The target is a DUF6894 domain-containing protein from Shinella sumterensis.

Target sequence: MPKFFFHIRTAFNFQPGEEGLEFGSSALARLGAIAAIREALSPAMSRGHTIDGRWFEIADEAGATVEVVSFNEAIRSA

Starting antibody Fv, numbered sequentially along each chain: VH: QVQLQQSGAELMKPGASVKISCKATGYTIELSVTEWVKQRPGHGLEWIGEIRPILGFIHYNEKFKGKATFTADKSSNTAYMQLSSLTSEDSAVYYCARIQTSERWKKDYWGQGTSVTVSS VL: DIKMTQSPSSMYASLGERVTITCKASQDVNKNLNWFQQKPGKSPKTLIYRAKTLGDGVPSRFSGSGSGQDYSLTISSLEYEDMGIYYCLQNNNYPLTFGSGTKLEIK

A model of the two together, with the target as the first chain:
Amino acid sequence: MPKFFFHIRTAFNFQPGEEGLEFGSSALARLGAIAAIREALSPAMSRGHTIDGRWFEIADEAGATVEVVSFNEAIRSA
Amino acid sequence: QVQLQQSGAELMKPGASVKISCKATGYTIELSVTEWVKQRPGHGLEWIGEIRPILGFIHYNEKFKGKATFTADKSSNTAYMQLSSLTSEDSAVYYCARIQTSERWKKDYWGQGTSVTVSS
Amino acid sequence: DIKMTQSPSSMYASLGERVTITCKASQDVNKNLNWFQQKPGKSPKTLIYRAKTLGDGVPSRFSGSGSGQDYSLTISSLEYEDMGIYYCLQNNNYPLTFGSGTKLEIK
Repeated sequence: MPKFFFHIRTAFNFQPGEEGLEFGSSALARLGAIAAIREALSPAMSRGHTIDGRWFEIADEAGATVEVVSFNEAIRSA
Repeated sequence: QVQLQQSGAELMKPGASVKISCKATGYTIELSVTEWVKQRPGHGLEWIGEIRPILGFIHYNEKFKGKATFTADKSSNTAYMQLSSLTSEDSAVYYCARIQTSERWKKDYWGQGTSVTVSS
Repeated sequence: DIKMTQSPSSMYASLGERVTITCKASQDVNKNLNWFQQKPGKSPKTLIYRAKTLGDGVPSRFSGSGSGQDYSLTISSLEYEDMGIYYCLQNNNYPLTFGSGTKLEIK
């Protein structure tokens, strides 16, 4: 299965995803990112932190960005 | 089959450090949350904190700041908790868990527990 | 920190009996309250999440109720396998906090 790399970006910061995760397609990797963001939405997490203003840049094994997932949009599209 | 498998029991001396492992099978630790819980005989359950690796988020219970340190290793799909400067108060069973908090996650998972005994 | 006051601390009950365990939070936890069962020598297991929702594979004799600060776990007809310690947990605020536990013994 192809590997995808989940990088976290803000306006001022970049956190690289150093190891890949396997998904059958970039579309499935995008759904995986949305699920991970929504899992972070425990009641305690939501009261203590703001996670909007971040996004995933999902890259393939060649380093090309194939999906972009806004944290705010993943939260709102629930 | 989802499973959280923890490292074995530890007998430690005061002042030492111990690192407990929690290996996941059946799901990806990097994309999830790992909770750490302490249980002393007669003292019930105490939440130590949690790590959400892909989000870069770690939250410690204030009582355990400086005592506990969480890490995760993506390649081995393993979460770790290190306890430093051990005292007899740290003698307990420690659990890793993924605790169900919403309808989207229909089942929680708990490790089998790791007993840490600190000699007096 | 939100204090969770659980009652009773221990109890004896007979097979087939209706059992109720209560948990009071020091402030409103907005139904963000789970119930756990821990059998002797085993890891905890979620019975109820979000005050009322049964966990996967949990028998229907277990039910949860409550809102605000006051929550209850009910076993409608006690079975031998229900022996153990029961805990509530709030996840409305960090730090997450457990109740002190209720030891349920069968007579």

All structures and binding effects described here are computational predictions, not measurements.

The first variant is heavy P53→Q/light N32→Y. Heavy P53, in CDR-H2, has no persistent target contact, while light N32, in CDR-L1, rests against target P43. The pair is predicted to be harmful. No reliable binding pose emerges, and neither edit can be singled out.

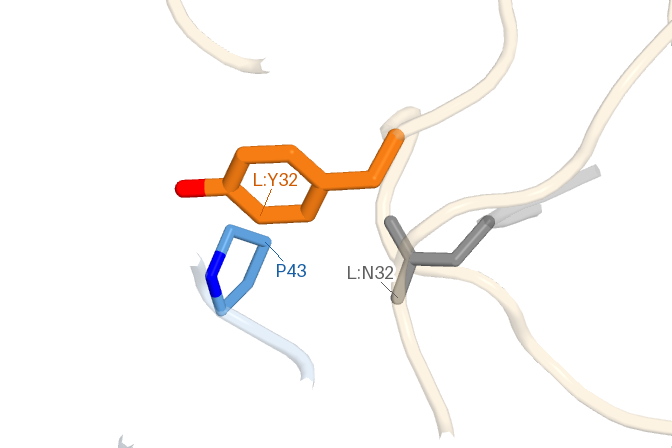
Light N32→Y beside target P43, with the old side chain gray, the new one orange and target residues blue. The close-ups each come from a single predicted structure, whose polar contacts are dashed; the description keeps to bonds found in a majority of the models.

Heavy V33→H changes a CDR-H1 residue that only grazes target E39. The prediction is that this is harmful. The complex cannot be placed with confidence, perhaps because a bulkier, polar ring fits poorly where valine sat.

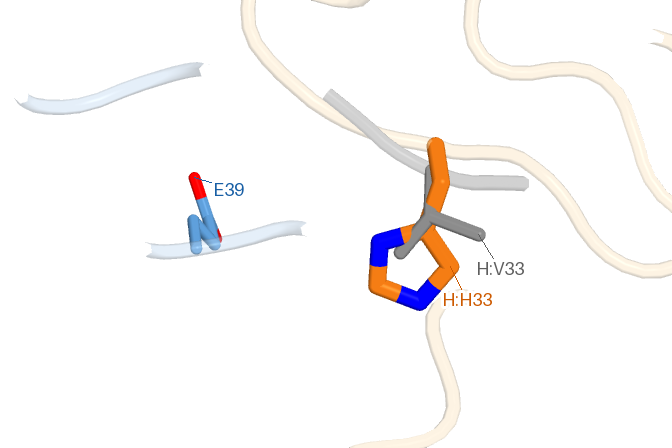
Heavy V33→H near target E39.

Heavy L31→M/light Y94→L replaces a CDR-H1 leucine lying against target L21 and a CDR-L3 tyrosine lying against target A44 and M45. Together they are predicted to be harmful. The pose becomes uncertain, and this variant alone cannot say which edit matters.

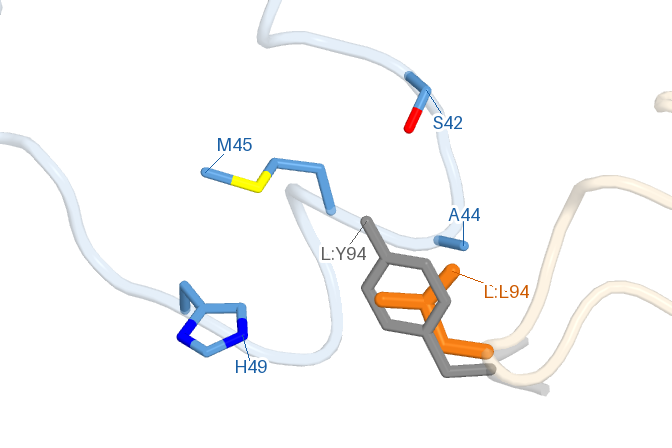
Light Y94→L overlaid on the earlier pose, with target S42, A44, M45 and H49.

Light Y94→S changes only the tyrosine that covers target A44 and M45. It is predicted to be harmful, leaving no dependable pose. Serine keeps a hydroxyl but probably cannot replace the ring's broad contact with these nonpolar residues.

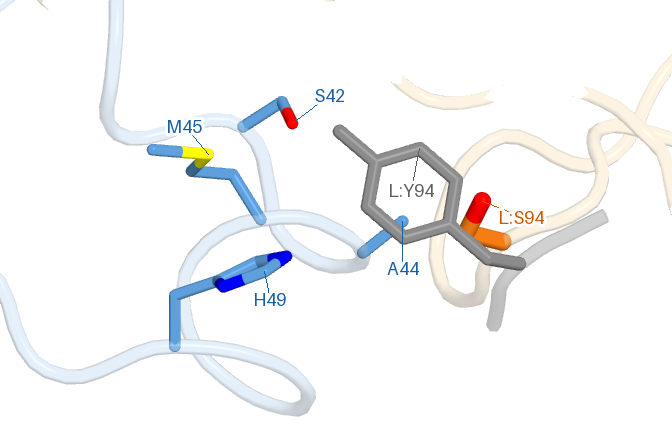
Light Y94→S overlaid on the earlier pose, with target S42, A44, M45 and H49.

Light Y94→L, now by itself, again alters the contact with target A44 and M45. A harmful effect is predicted, with no settled pose. Hydrophobicity alone seems insufficient, so the ring's shape or reach may matter. This edit could account for the earlier paired result, leaving the effect of heavy L31→M unknown.

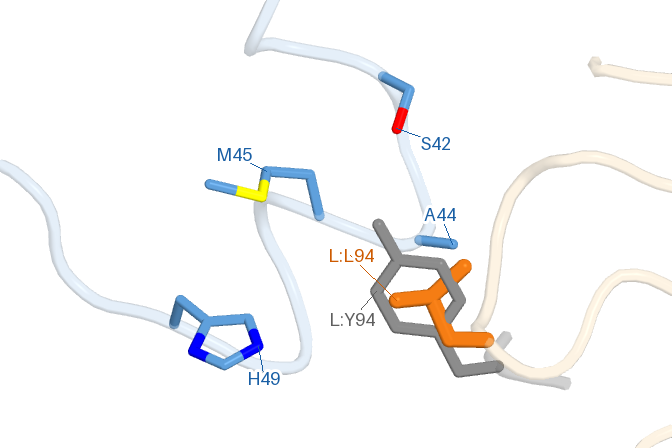
The single edit light Y94→L overlaid on the earlier pose, with target S42, A44, M45 and H49.

Light N92→D/Y94→R puts opposite charges into CDR-L3, where N92 makes a backbone hydrogen bond with target R47 and Y94 meets target A44 and M45. This combination is predicted to be harmful. Its pose is unreliable. Losing the tyrosine is a plausible cause, so little can be concluded about the aspartate.

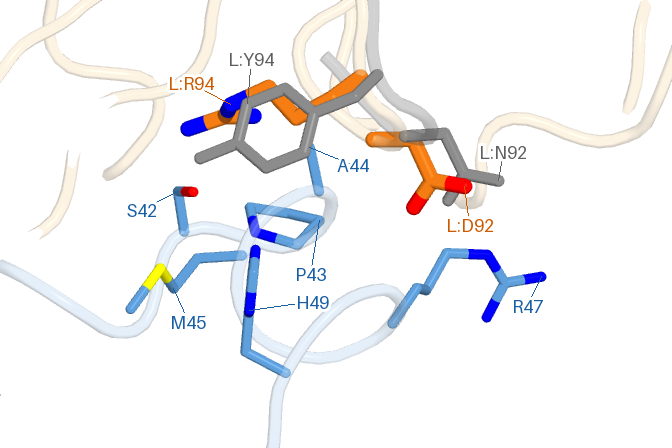
Light N92→D/Y94→R overlaid on the earlier pose, with target S42, P43, A44, M45, R47 and H49.

In heavy I54→Y/light N92→V, the old CDR-H2 isoleucine sits against target strand residues F6 and F56, and the asparagine has its backbone bond to target R47. The edits are predicted to be harmful, and no trustworthy pose results. Tyrosine may crowd the phenylalanines, but its effect cannot be separated from the valine's.

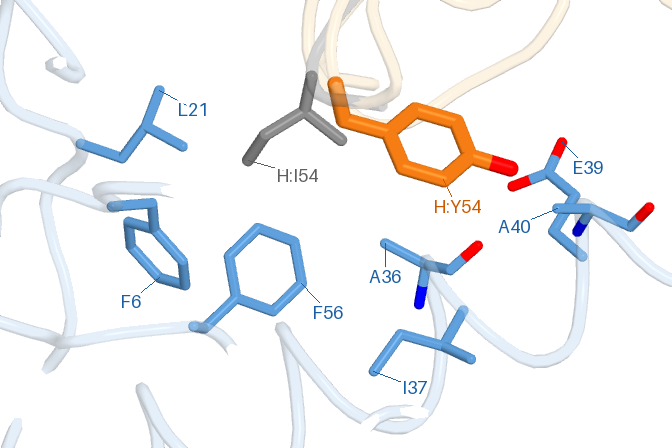
Heavy I54→Y overlaid on the earlier pose, with target residues including F6, A40 and F56.

Heavy G56→R/light N92→E replaces a CDR-H2 glycine that just brushes target Q15, along with the asparagine bonded to target R47. The pair is predicted to be helpful and becomes the best design so far. Heavy R56 hydrogen-bonds to the backbone of target F6, Q15 and P16 and lies against target I8. Light E92 packs against target R47 and forms a salt bridge with it. Arginine's reach and glutamate's complementary charge could both contribute, and both are carried forward.

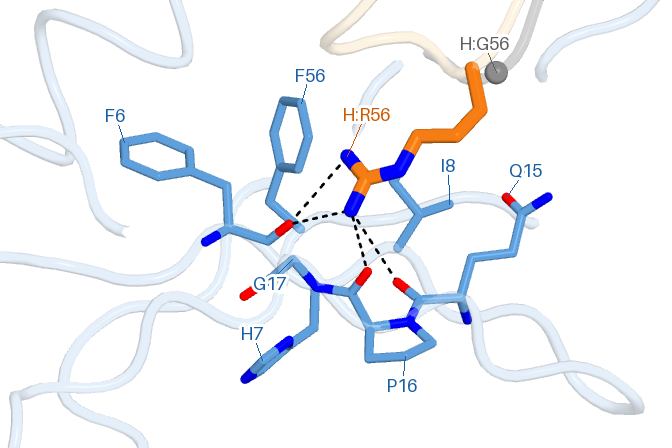
Heavy G56→R with target residues including F6, I8, Q15 and P16.

Heavy Q100→R alters a CDR-H3 residue with no lasting target contact. It is predicted to be harmless, with essentially no change, and is not kept. The arginine does not engage the target either, which probably explains the indifference.

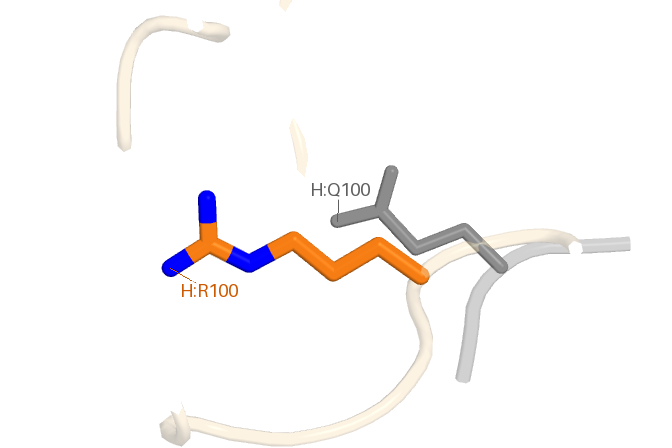
Heavy Q100→R, with no target residue near enough to draw.

Light Y94→N returns to the tyrosine over target A44 and M45. Relative to the best design so far, it is predicted to be very harmful. No reliable pose remains. Like the other replacements here, asparagine lacks the aromatic ring that this patch appears to favor.

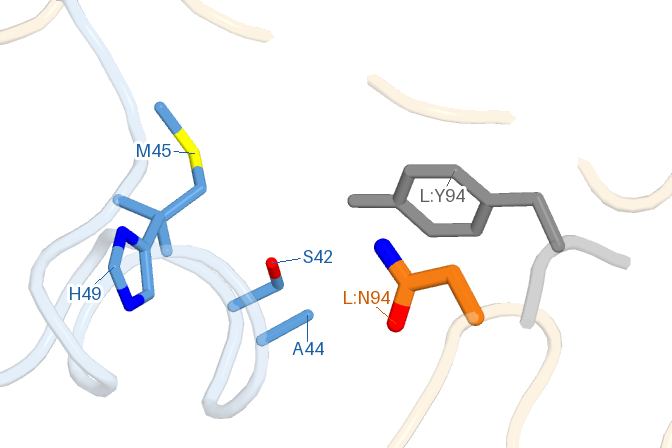
Light Y94→N with target S42, A44, M45 and H49.

Heavy L31→A/I54→G shortens a leucine that now touches target L21, F23 and A36, and an isoleucine that touches target F6 and F56. The predicted effect is strongly harmful, and the pose becomes uncertain. Lost hydrophobic packing is the likely reason, though the share of each edit is unknown.

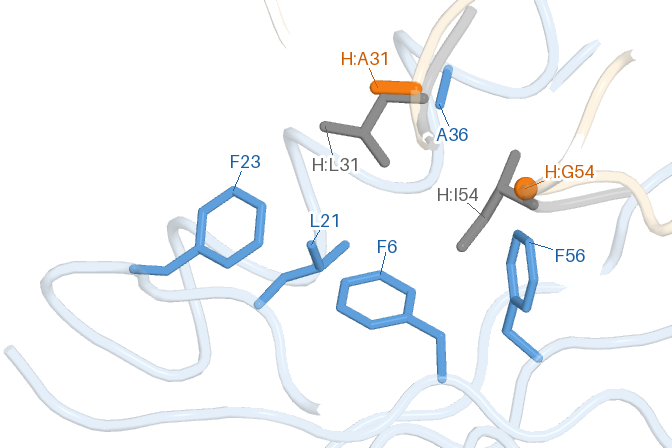
Heavy L31→A/I54→G overlaid on the earlier pose, with target F6, L21, F23, A36 and F56.

Heavy R56→G/light E92→S replaces the arginine that reaches target F6, I8, Q15 and P16 and the glutamate paired with target R47. This is predicted to be very harmful. The complex has no dependable pose, which supports the value of the two residues together without showing which matters more.

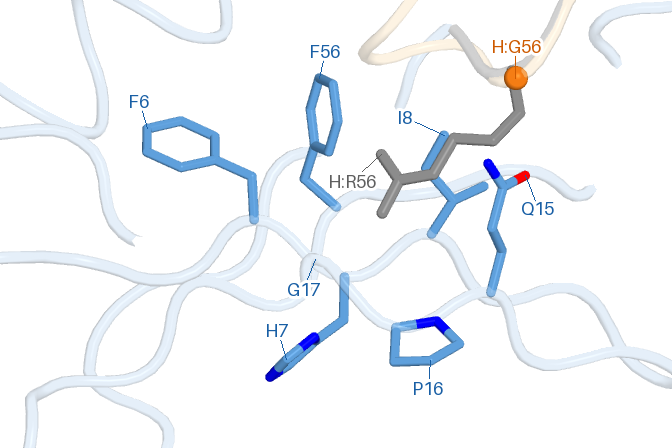
Heavy R56→G with target residues including F6, I8, Q15 and P16.

Heavy R52→K edits a CDR-H2 arginine that currently hydrogen-bonds to target S42 and rests on target M45. Lysine is predicted to be helpful and joins the best design so far. It keeps those contacts, packs against target A40 and hydrogen-bonds to that residue's backbone. Heavy V33 also reaches target A40, heavy framework K74 shifts its backbone bond from target E19 to G20, and heavy R56 loses its bond to target Q15. The slimmer side chain may let the surfaces sit closer.

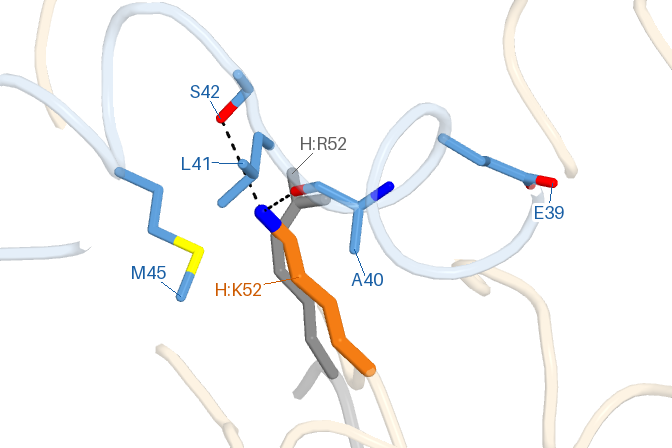
Heavy R52→K with target E39, A40, L41, S42 and M45.

Light E92→W replaces the glutamate that packs and forms a salt bridge with target R47. The prediction marks it as harmful. Tryptophan lies against target P43 and R47 and makes a backbone bond with R47, but the salt bridge is gone. Elsewhere, heavy R56 gains packing on target Q15 and heavy V33 leaves target A40. Added bulk apparently does not compensate for the charge pair.

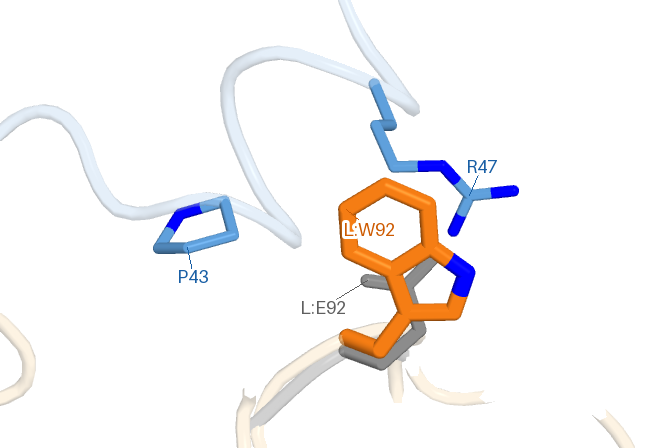
Light E92→W with target P43 and R47.

Heavy F57→W enlarges a CDR-H2 ring that touches target M45 and H49. It is predicted to be harmful. Tryptophan keeps target M45 but loses H49, heavy K52 loses its bond to target S42, and heavy K74 moves from target G20 back to E19. The larger ring may fit less well and displace its neighbors.

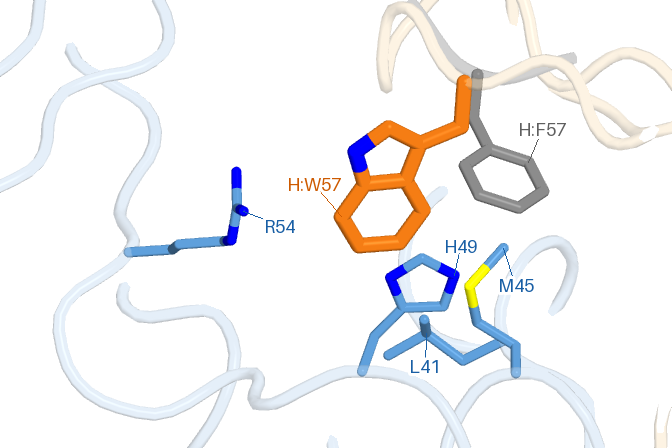
Heavy F57→W with target L41, M45, H49 and R54.

Heavy S32→P/F57→N changes a CDR-H1 serine hydrogen-bonded to target E39 and the phenylalanine against target M45 and H49. A strongly harmful effect is predicted, with no credible pose. Proline could distort the loop and asparagine offers little nonpolar surface, so either or both may be responsible.

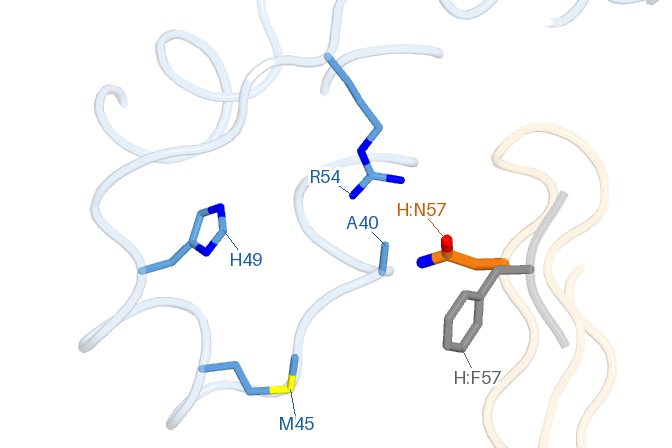
Heavy F57→N with target A40, M45, H49 and R54.

Heavy K52→L replaces the lysine that packs against target A40 and M45 and hydrogen-bonds to target S42 and the A40 backbone. Leucine is predicted to be very helpful and is kept. It gives up those bonds and nestles against target E39, A40 and M45. Heavy L31 gains contact with target F23 and G32, and heavy V33 trades target A40 for M45. Heavy S32 loses its bond to target E39, and heavy L55 leaves target A40. The progression from arginine through lysine to leucine suggests that this site values a compact nonpolar fit over hydrogen bonding.

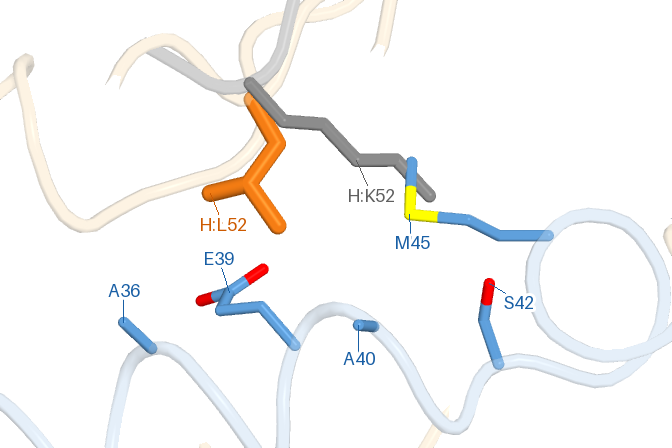
Heavy K52→L with target A36, E39, A40, S42 and M45.

The best design overall carries heavy R52→L/G56→R/light N92→E. It has a confidently modelled interface and is predicted to be a large improvement on the start.

Final sequence: VH: QVQLQQSGAELMKPGASVKISCKATGYTIELSVTEWVKQRPGHGLEWIGEILPILRFIHYNEKFKGKATFTADKSSNTAYMQLSSLTSEDSAVYYCARIQTSERWKKDYWGQGTSVTVSS VL: DIKMTQSPSSMYASLGERVTITCKASQDVNKNLNWFQQKPGKSPKTLIYRAKTLGDGVPSRFSGSGSGQDYSLTISSLEYEDMGIYYCLQNENYPLTFGSGTKLEIK

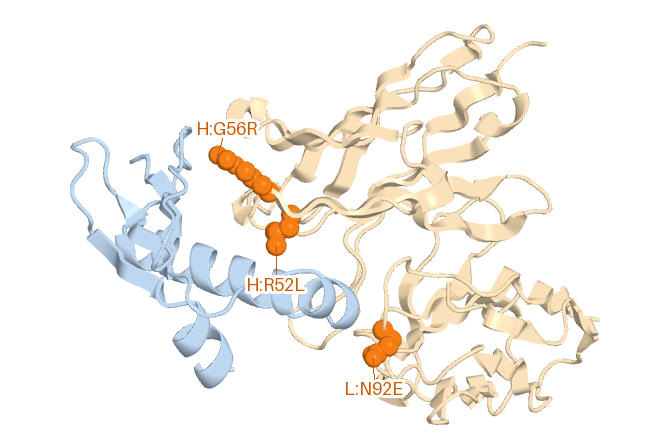
The final complex, with the target pale blue, the binder pale orange and side chains that differ from the start as orange spheres.

For this target, the predictions favor a largely hydrophobic interface centered on CDR-H2. Heavy 52 suits a compact aliphatic side chain against target E39, A40 and M45. Heavy 57 suits phenylalanine, which in the final model touches target A40, M45, H49, I51 and R54. Light 94 favors tyrosine over target A44 and M45, although no other aromatic residue is tested there. Heavy L31, I54 and L55 supply further nonpolar packing against target L21 and F23, F56, and F71, respectively, but their individual importance is not established.

Polar contacts surround this packing. Light 92 favors glutamate opposite target R47. Its partner edit, heavy R56, is never tested alone and in the final model only packs against target Q15. Heavy W105 and the heavy V33 backbone hydrogen-bond to target E39, and the light N91 backbone bonds to that of target A44.

The predictions argue against smaller or nonaromatic residues at light 94, histidine at heavy 33, tryptophan at heavy 57 or light 92, and shortening heavy L31 and I54 together. They also favor leucine over a long, charged side chain at heavy 52, even at the cost of hydrogen bonds.